Scientist: The target is flagellar protein FlgN from Hyphomicrobiales incertae sedis.

Target sequence: MSTRGAVIPMPTRDEAGHMVDRIVETVERLNSIMQRETELIRAAKLKEAGSLVEDKATLAGLYQRELEAVRAAASAIGRLVPDRAEVLRHRLAGLQETLSVNLAVVGTARAVAEDMMRTVADEVSRQQRPTVYGMQGQMAAPKAGPASISISRRS

Starting minibinder: MSEEEFEERKETFVQVFKLAFRDPDEGFGFGPPKLSPEVVEFIETKLEFFDKNPEKVEKYYRIFVRKLKEKLEEEEEE

Here is the predicted structure of the unmutated complex.
């Protein structure tokens, strides 16, 4: 097993600078795609939001690999290119803020979708098991009961 | 509703489920959704339901859009 990623030889100043420049670019691209996703969800353009998922996953994987390399060389980066390290710190803070908003918006969409999933599941169950109790010579349609499945209703 | 409009609405619901069931901790909320077999079966049942009840696609889509916008507006005001 190689431990080269856990113990990095002393990078040159140029190498440290390029490491930071690469992850800063990746962070900017992640920030942009998450802001776009948030905007699309807020506008209820959910098909378009879903089309970003593969690109976002690719950028996340790249970010994770670049972050691991930066963390392994963090002491050298802070010593050799302190200005770039500060730019990165600032950009990571911005990414955290963008991620927080994005997760809240996605979480809200999830809660609404789950409520709707329960409503549909109940209607499917009633169609599969119609009641015959209380029939007066005819089969009464099972009640659709949205009032019995209110989870976000104010009472 | 045209067949193209129906398929677009169905695709929208699929994208909602993909977004809704993302594991926020995997890849710091970036990664694709990881869906259990139970959730996959449930989603497939919903697609079958909408195939059998095409008039309900528009109904539930409008309800979803309204509820989502209301919830997001409430969160912005806080």
């Amino acid at each position: 097993m190689s431990t080269r990623g856990a113990v990095i030889p002393m990078p040159t100043r140029d190498e440290a600078g390029h490491m930071v420049d690469r992850i800063v670019e990746t962070v900017e691209r992640l920030n942009s795609i998450m802001q776009r996703e948030t905007e699309l969800i807020r506008a209820a353009k959910l098909k378009e939001a879903g089309s970003l998922v593969e690109d976002k996953a690719t950028l996340a994987g790249l970010y994770q690999r670049e972050l691991e390399a930066v963390r392994a060389a963090a002491s050298a980066i802070g010593r050799l290119v302190p200005d770039r390290a500060e730019v990165l710190r600032h950009r990571l803070a911005g990414l955290q803020e963008t991620l927080s908003v994005n997760l809240a918006v996605v979480g809200t969409a999830r809660a609404v979708a789950e409520d709707m999933m329960r409503t549909v599941a109940d209607e499917v169950s009633r169609q599969q098991r119609p009641t015959v109790y209380g029939m007066q010579g005819q089969m009464a349609a099972p009640k659709a009961g949205p009032a019995s499945i209110s989870i976000s209703r104010r009472s | 509703m045209s067949e193209e409009e129906f398929e677009e609405r169905k695709e929208t619901f699929v994208q909602v489920f993909k977004l809704a069931f993302r594991d926020p901790d995997e890849g710091f909320g970036f990664g694709p959704p990881k869906l259990s077999p139970e959730v996959v079966e449930f989603i497939e049942t919903k697609l079958e339901f909408f195939d059998k009840n095409p008039e309900k696609v528009e109904k539930y889509y409008r309800i979803f859009v309204r509820k989502l916008k209301e919830k997001l507006e409430e969160e912005e005001e806080e």

Colleague: All structures and binding outcomes here are computed predictions, not measurements.

Scientist: What does F17->R + P24->A + E75->A do to the binder?

Colleague: It ranks worse, and cannot be placed reliably on the target. Originally, F17 lies against the target's M117 and E75 hydrogen-bonds to its T108. Arginine may suit that greasy methionine poorly, and alanine cannot make the bond.

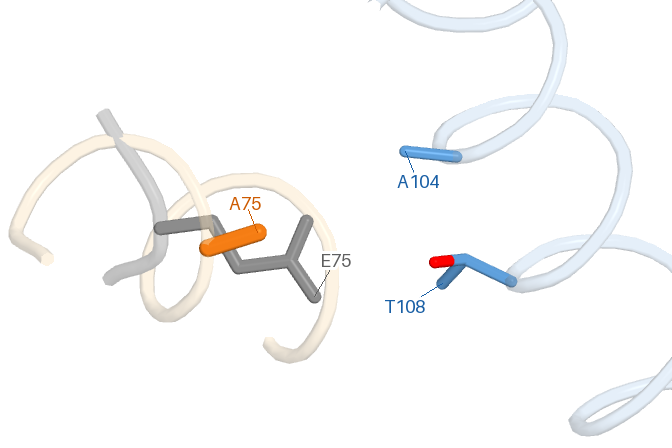
E75->A near target A104 and T108, with the old side chain gray, the new orange and target residues blue. Each close-up shows one of several predicted models, with close polar atoms joined by dashes; the text counts only contacts that most of the models share.

Scientist: And F17->L + F30->Y + E74->L?

Colleague: Predicted affinity is essentially unchanged. Leucine only grazes the target's M117. In the binder's loop, F30 touches target L30, M34, A60 and L99, whereas tyrosine keeps only L99. New contacts with target K47 and A121 may compensate.

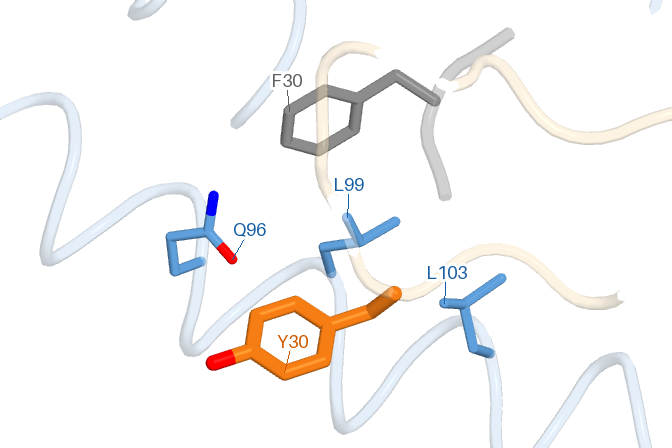
F30->Y near target Q96, L99 and L103.

Scientist: What about A20->L + L68->I + E75->A?

Colleague: It ranks about level, so the start remains the running best. Position 20 loses its backbone hydrogen bond to target R110, and position 75 its bond to T108. However, I68 reaches target L46 and V112, so hydrophobic contact may offset those losses.

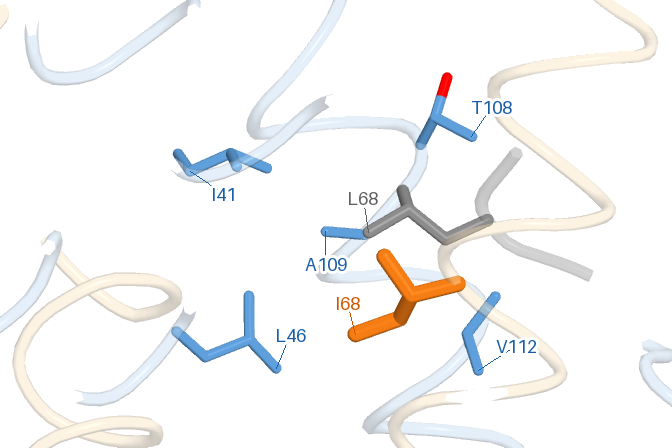
L68->I near target L46, A109 and V112.

Scientist: How does T12->I + E26->P + K67->R fare?

Colleague: Predicted affinity is much higher, making this the running best. In the first helix, I12 rests against target K47, which threonine only brushes. P26 edges up to target L103 and may stiffen the loop, while R67 preserves the salt bridge to target D115. No single change can take the credit.

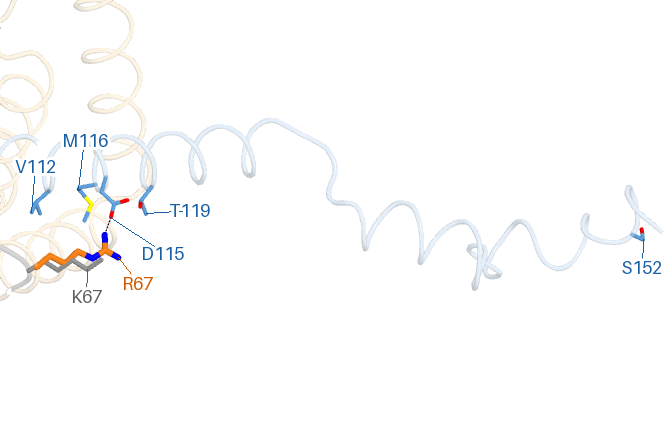
K67->R near target V112, D115 and M116.

Scientist: From there, Q15->N + L19->Y + F28->V?

Colleague: The modelled interaction gets much weaker, and the binder repositions. The shorter N15 loses target L46 and K47, and V28 loses target L30, A60 and Y63. Y19 leaves the target's A109, R110 and A113 and hydrogen-bonds to its E37, apparently too little in return.

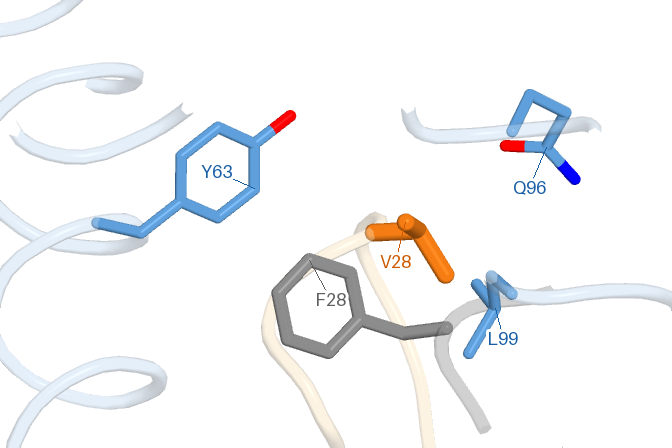
F28->V near target Y63, Q96 and L99.

Scientist: What happens with G29->E + F30->Y + F49->Y?

Colleague: It ranks far worse. In the running best, F30 lies along target V106, G107 and R110, but here neither E29 nor Y30 holds a contact. Y49 keeps target V124 while losing E123 and Q127. The loop may need glycine's flexibility.

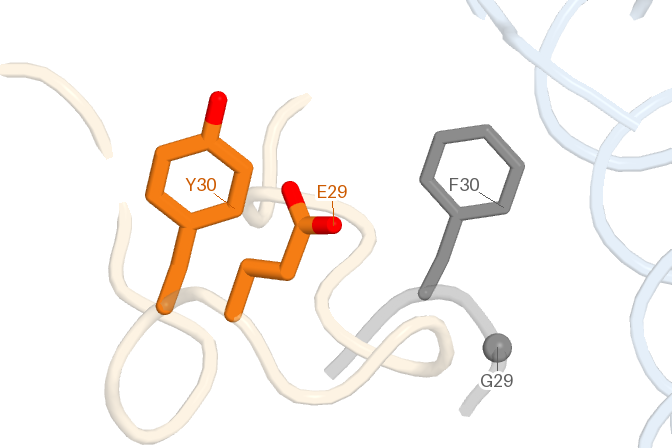
F30->Y and G29->E, with no target residue close enough to draw.

Scientist: And F30->E + F49->M + K56->H?

Colleague: These are expected to hurt badly, and no dependable binding arrangement emerges. Two aromatic rings that touch the target disappear, and mostly neutral histidine is a poor substitute in K56's salt bridge to target E123.

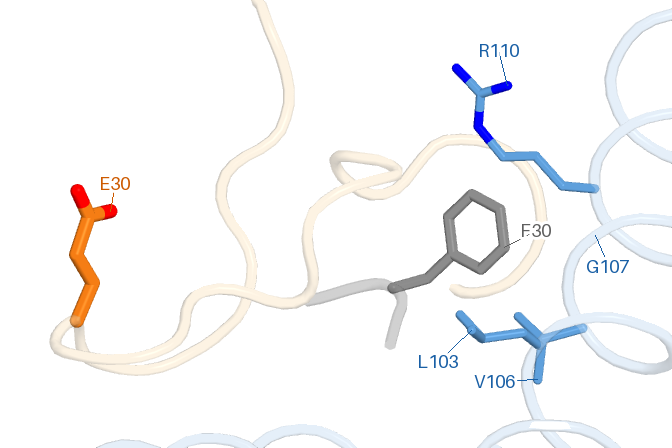
F30->E near target V106, G107 and R110.

Scientist: How about F30->L + K46->M + E75->R?

Colleague: The ranking hardly moves, although the binder sits differently. L30 finds another hydrophobic patch, the target's L30, Y63 and L99. M46 gives up lysine's contacts with target V120, A121 and V124. R75 still hydrogen-bonds to target T108, suggesting either charge can serve there.

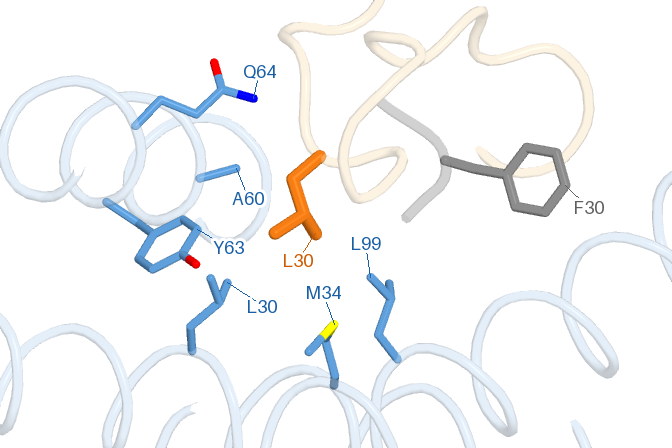
F30->L near target L30, Y63 and L99.

Scientist: What comes of Q15->L + F28->Y + P32->F?

Colleague: Predicted affinity is much lower. L15 trades target L46 for G50, F32 loses proline's contact with target A57, and Y28 leaves the L30, A60 and Y63 patch for target Q64. The binder's L19 also loses contacts, so the disturbance seems to spread.

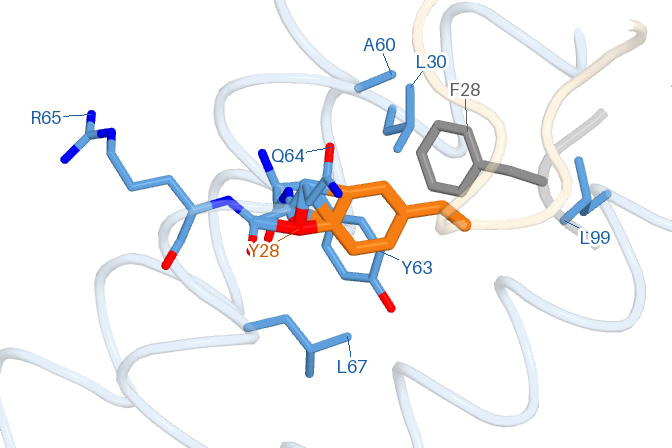
F28->Y near target A60, Y63 and Q64.

Scientist: Then K46->P + F64->L + E76->R?

Colleague: They are predicted to destabilize the complex severely, leaving its geometry uncertain. Proline may disrupt the second helix. Leucine is smaller than F64, which spans target L46, V112, A113 and M116. Arginine puts a like charge where E76 pairs with target R42.

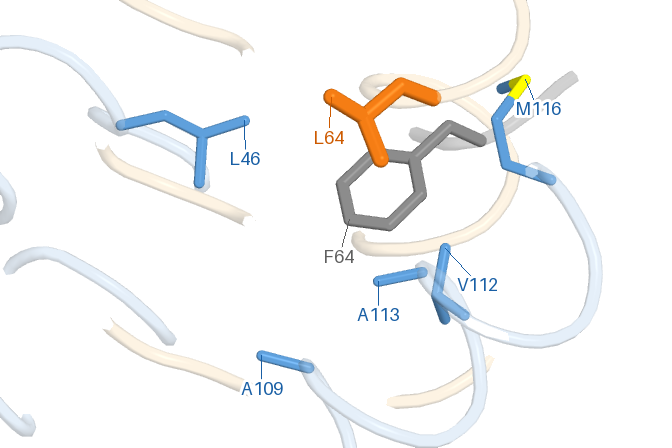
F64->L near target L46, V112, A113 and M116.

Scientist: And Q15->I + D25->E + I63->Q?

Colleague: This variant ranks far below the running best. I15 retains target K47 but not L46, and polar Q63 loses isoleucine's hold on target M116, plausibly a costly hydrophobic loss. Position 25 has no lasting contact either way.

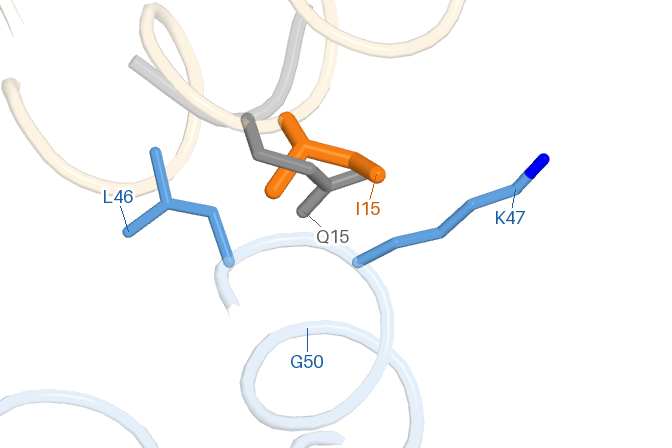
Q15->I near target L46, K47 and G50.

Scientist: What about E8->P + L19->V + F30->Y?

Colleague: The modelled interaction weakens sharply as the binder moves. P8 forfeits a salt bridge to target K47 and may distort the first helix. V19 touches target V106 instead of A109, R110 and A113, and Y30 comes away from the target.

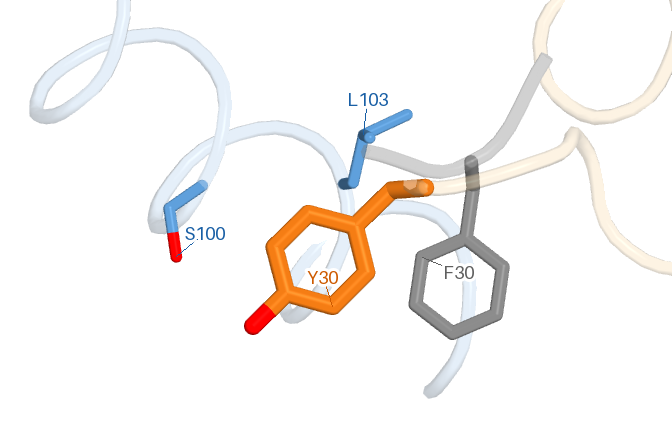
F30->Y near target S100 and L103.

Scientist: How does F21->Y + R67->L + E75->S turn out?

Colleague: It is expected to hurt considerably. Y21 loses target M117, L67 cannot form the salt bridge to target D115, and S75 loses the bond to target T108, probably through lack of reach.

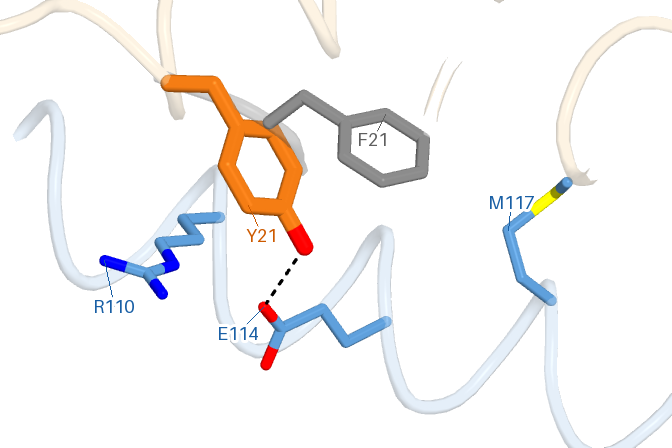
F21->Y near target R110, E114 and M117.

Scientist: And F21->M + F30->Y + K46->Q?

Colleague: Predicted affinity is higher, and this becomes the running best. Flexible, nonpolar M21 keeps target M117. Y30 holds target V106, G107 and R110 and adds L103, while Q46 only skims the V120, A121 and V124 that lysine touches. Tyrosine at 30 also appears in level and much worse variants, so its value seems to depend on context.

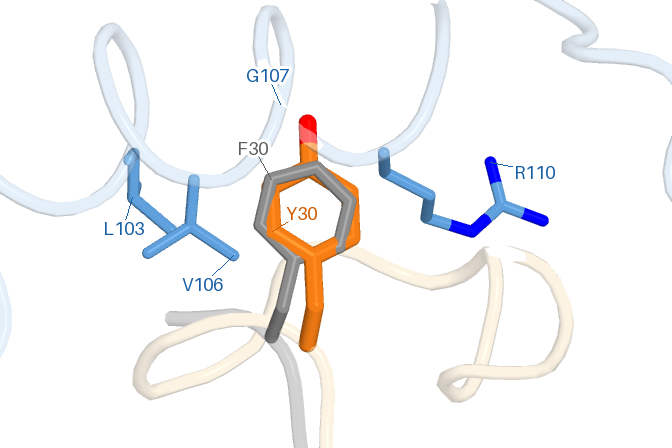
F30->Y near target L103, V106, G107 and R110.

Scientist: Building on that, P26->E + F42->L + K71->R?

Colleague: It ranks much worse, with the binder displaced. Undoing the proline loses target L103, L42 keeps target M117 but not A121, and R71 loosens lysine's contact with target V112. A floppier loop and a smaller side chain at 42 could both contribute.

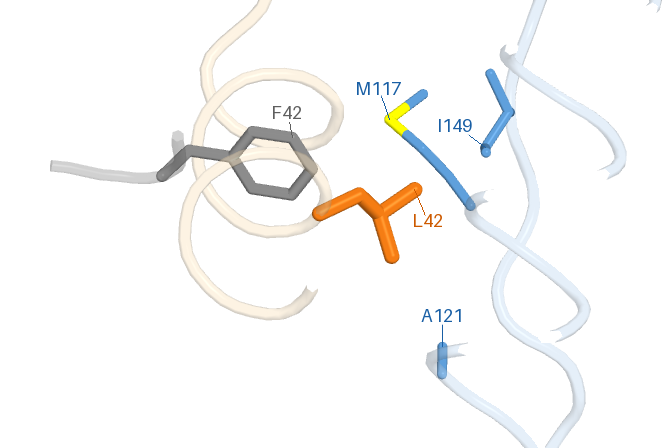
F42->L near target M117, A121 and I149.

Scientist: What does E8->Q + F42->G + L72->S do?

Colleague: The complex is predicted to be far less stable, and the binder again moves. G42 nearly abandons target M117 and loses A121, while S72 keeps target R42 but drops V105 and T108. Position 8 only brushes target K47 either way, so lost hydrophobic bulk is the likelier cause.

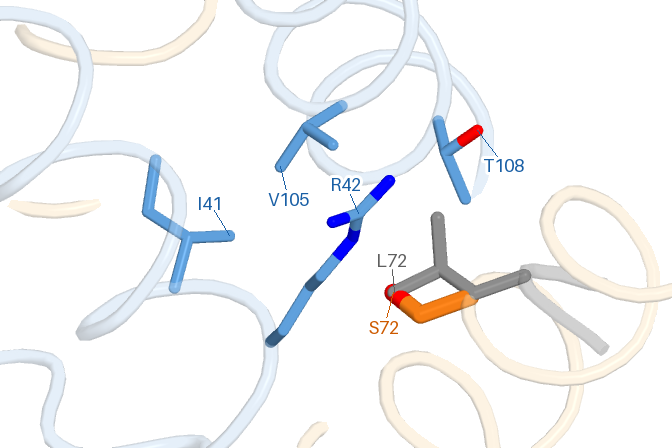
L72->S near target R42, V105 and T108.

Scientist: And D23->V + Y60->K + L72->K?

Colleague: Predicted affinity falls steeply, with no trustworthy placement. Y60 covers target M116, T119 and V120 and hydrogen-bonds to E123, a combination lysine is unlikely to match. K72 would bring positive charge beside target R42. D23 only grazes target R110 to begin with.

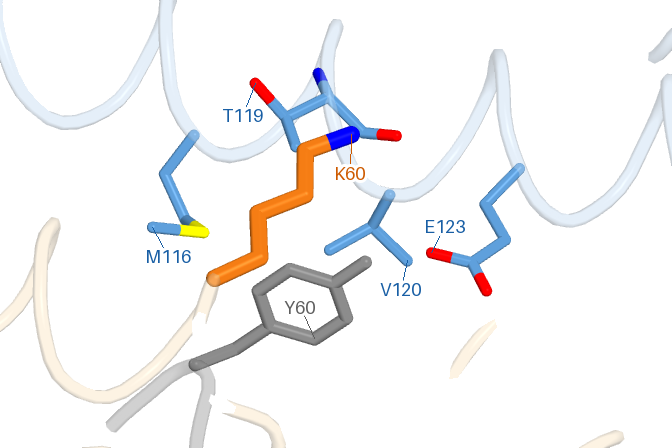
Y60->K near target M116, T119, V120 and E123.

Scientist: What about F17->S + A20->L + F64->M?

Colleague: It ranks far worse, and its position on the target is unresolved. Serine and methionine remove the rings against target M117 and M116. Leucine may crowd A20's spot against target A113, E114 and M117, though an earlier variant tolerates it.

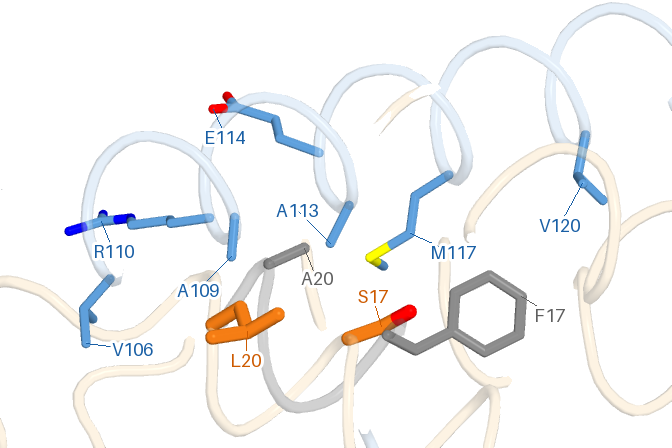
A20->L and F17->S near target A113, E114 and M117.

Scientist: Which design is best overall?

Colleague: The one carrying T12->I + F21->M + E26->P + F30->Y + K46->Q + K67->R. It ranks far better than the start, with a confidently predicted interface.

Its sequence is: MSEEEFEERKEIFVQVFKLAMRDPDPGFGYGPPKLSPEVVEFIETQLEFFDKNPEKVEKYYRIFVRRLKEKLEEEEEE

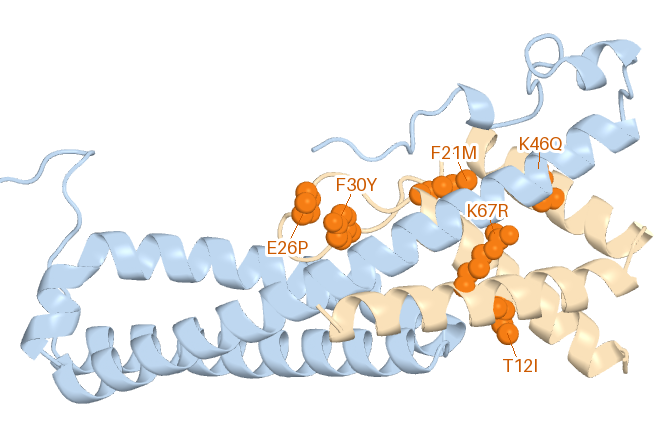
The final complex, with the target pale blue, the binder pale orange and changed side chains as orange spheres.

Scientist: So what does this target want from a binder?

Colleague: The predictions favor hydrophobic coverage of the target helix running from V105 to V124. The binder supplies aromatic F13, F17, F42, F49, Y60 and F64, with nonpolar L19, M21, I63 and L72 and a small A20. In the loop, they favor P26, G29, a phenylalanine at 28 against target A60 and Y63, and a ring at 30 along V106 to R110.

Around this core, they favor binder I12 and Q15 beside target K47, a long polar residue at 75 for target T108, and complementary charges: binder E11, R22, K56 and E76 with target K47, E37, E123 and R42, respectively.

They disfavor shrinking the core side chains or making them polar, putting proline in helices, and placing positive charge beside target R42. Since every variant combines changes, each preference is an inference.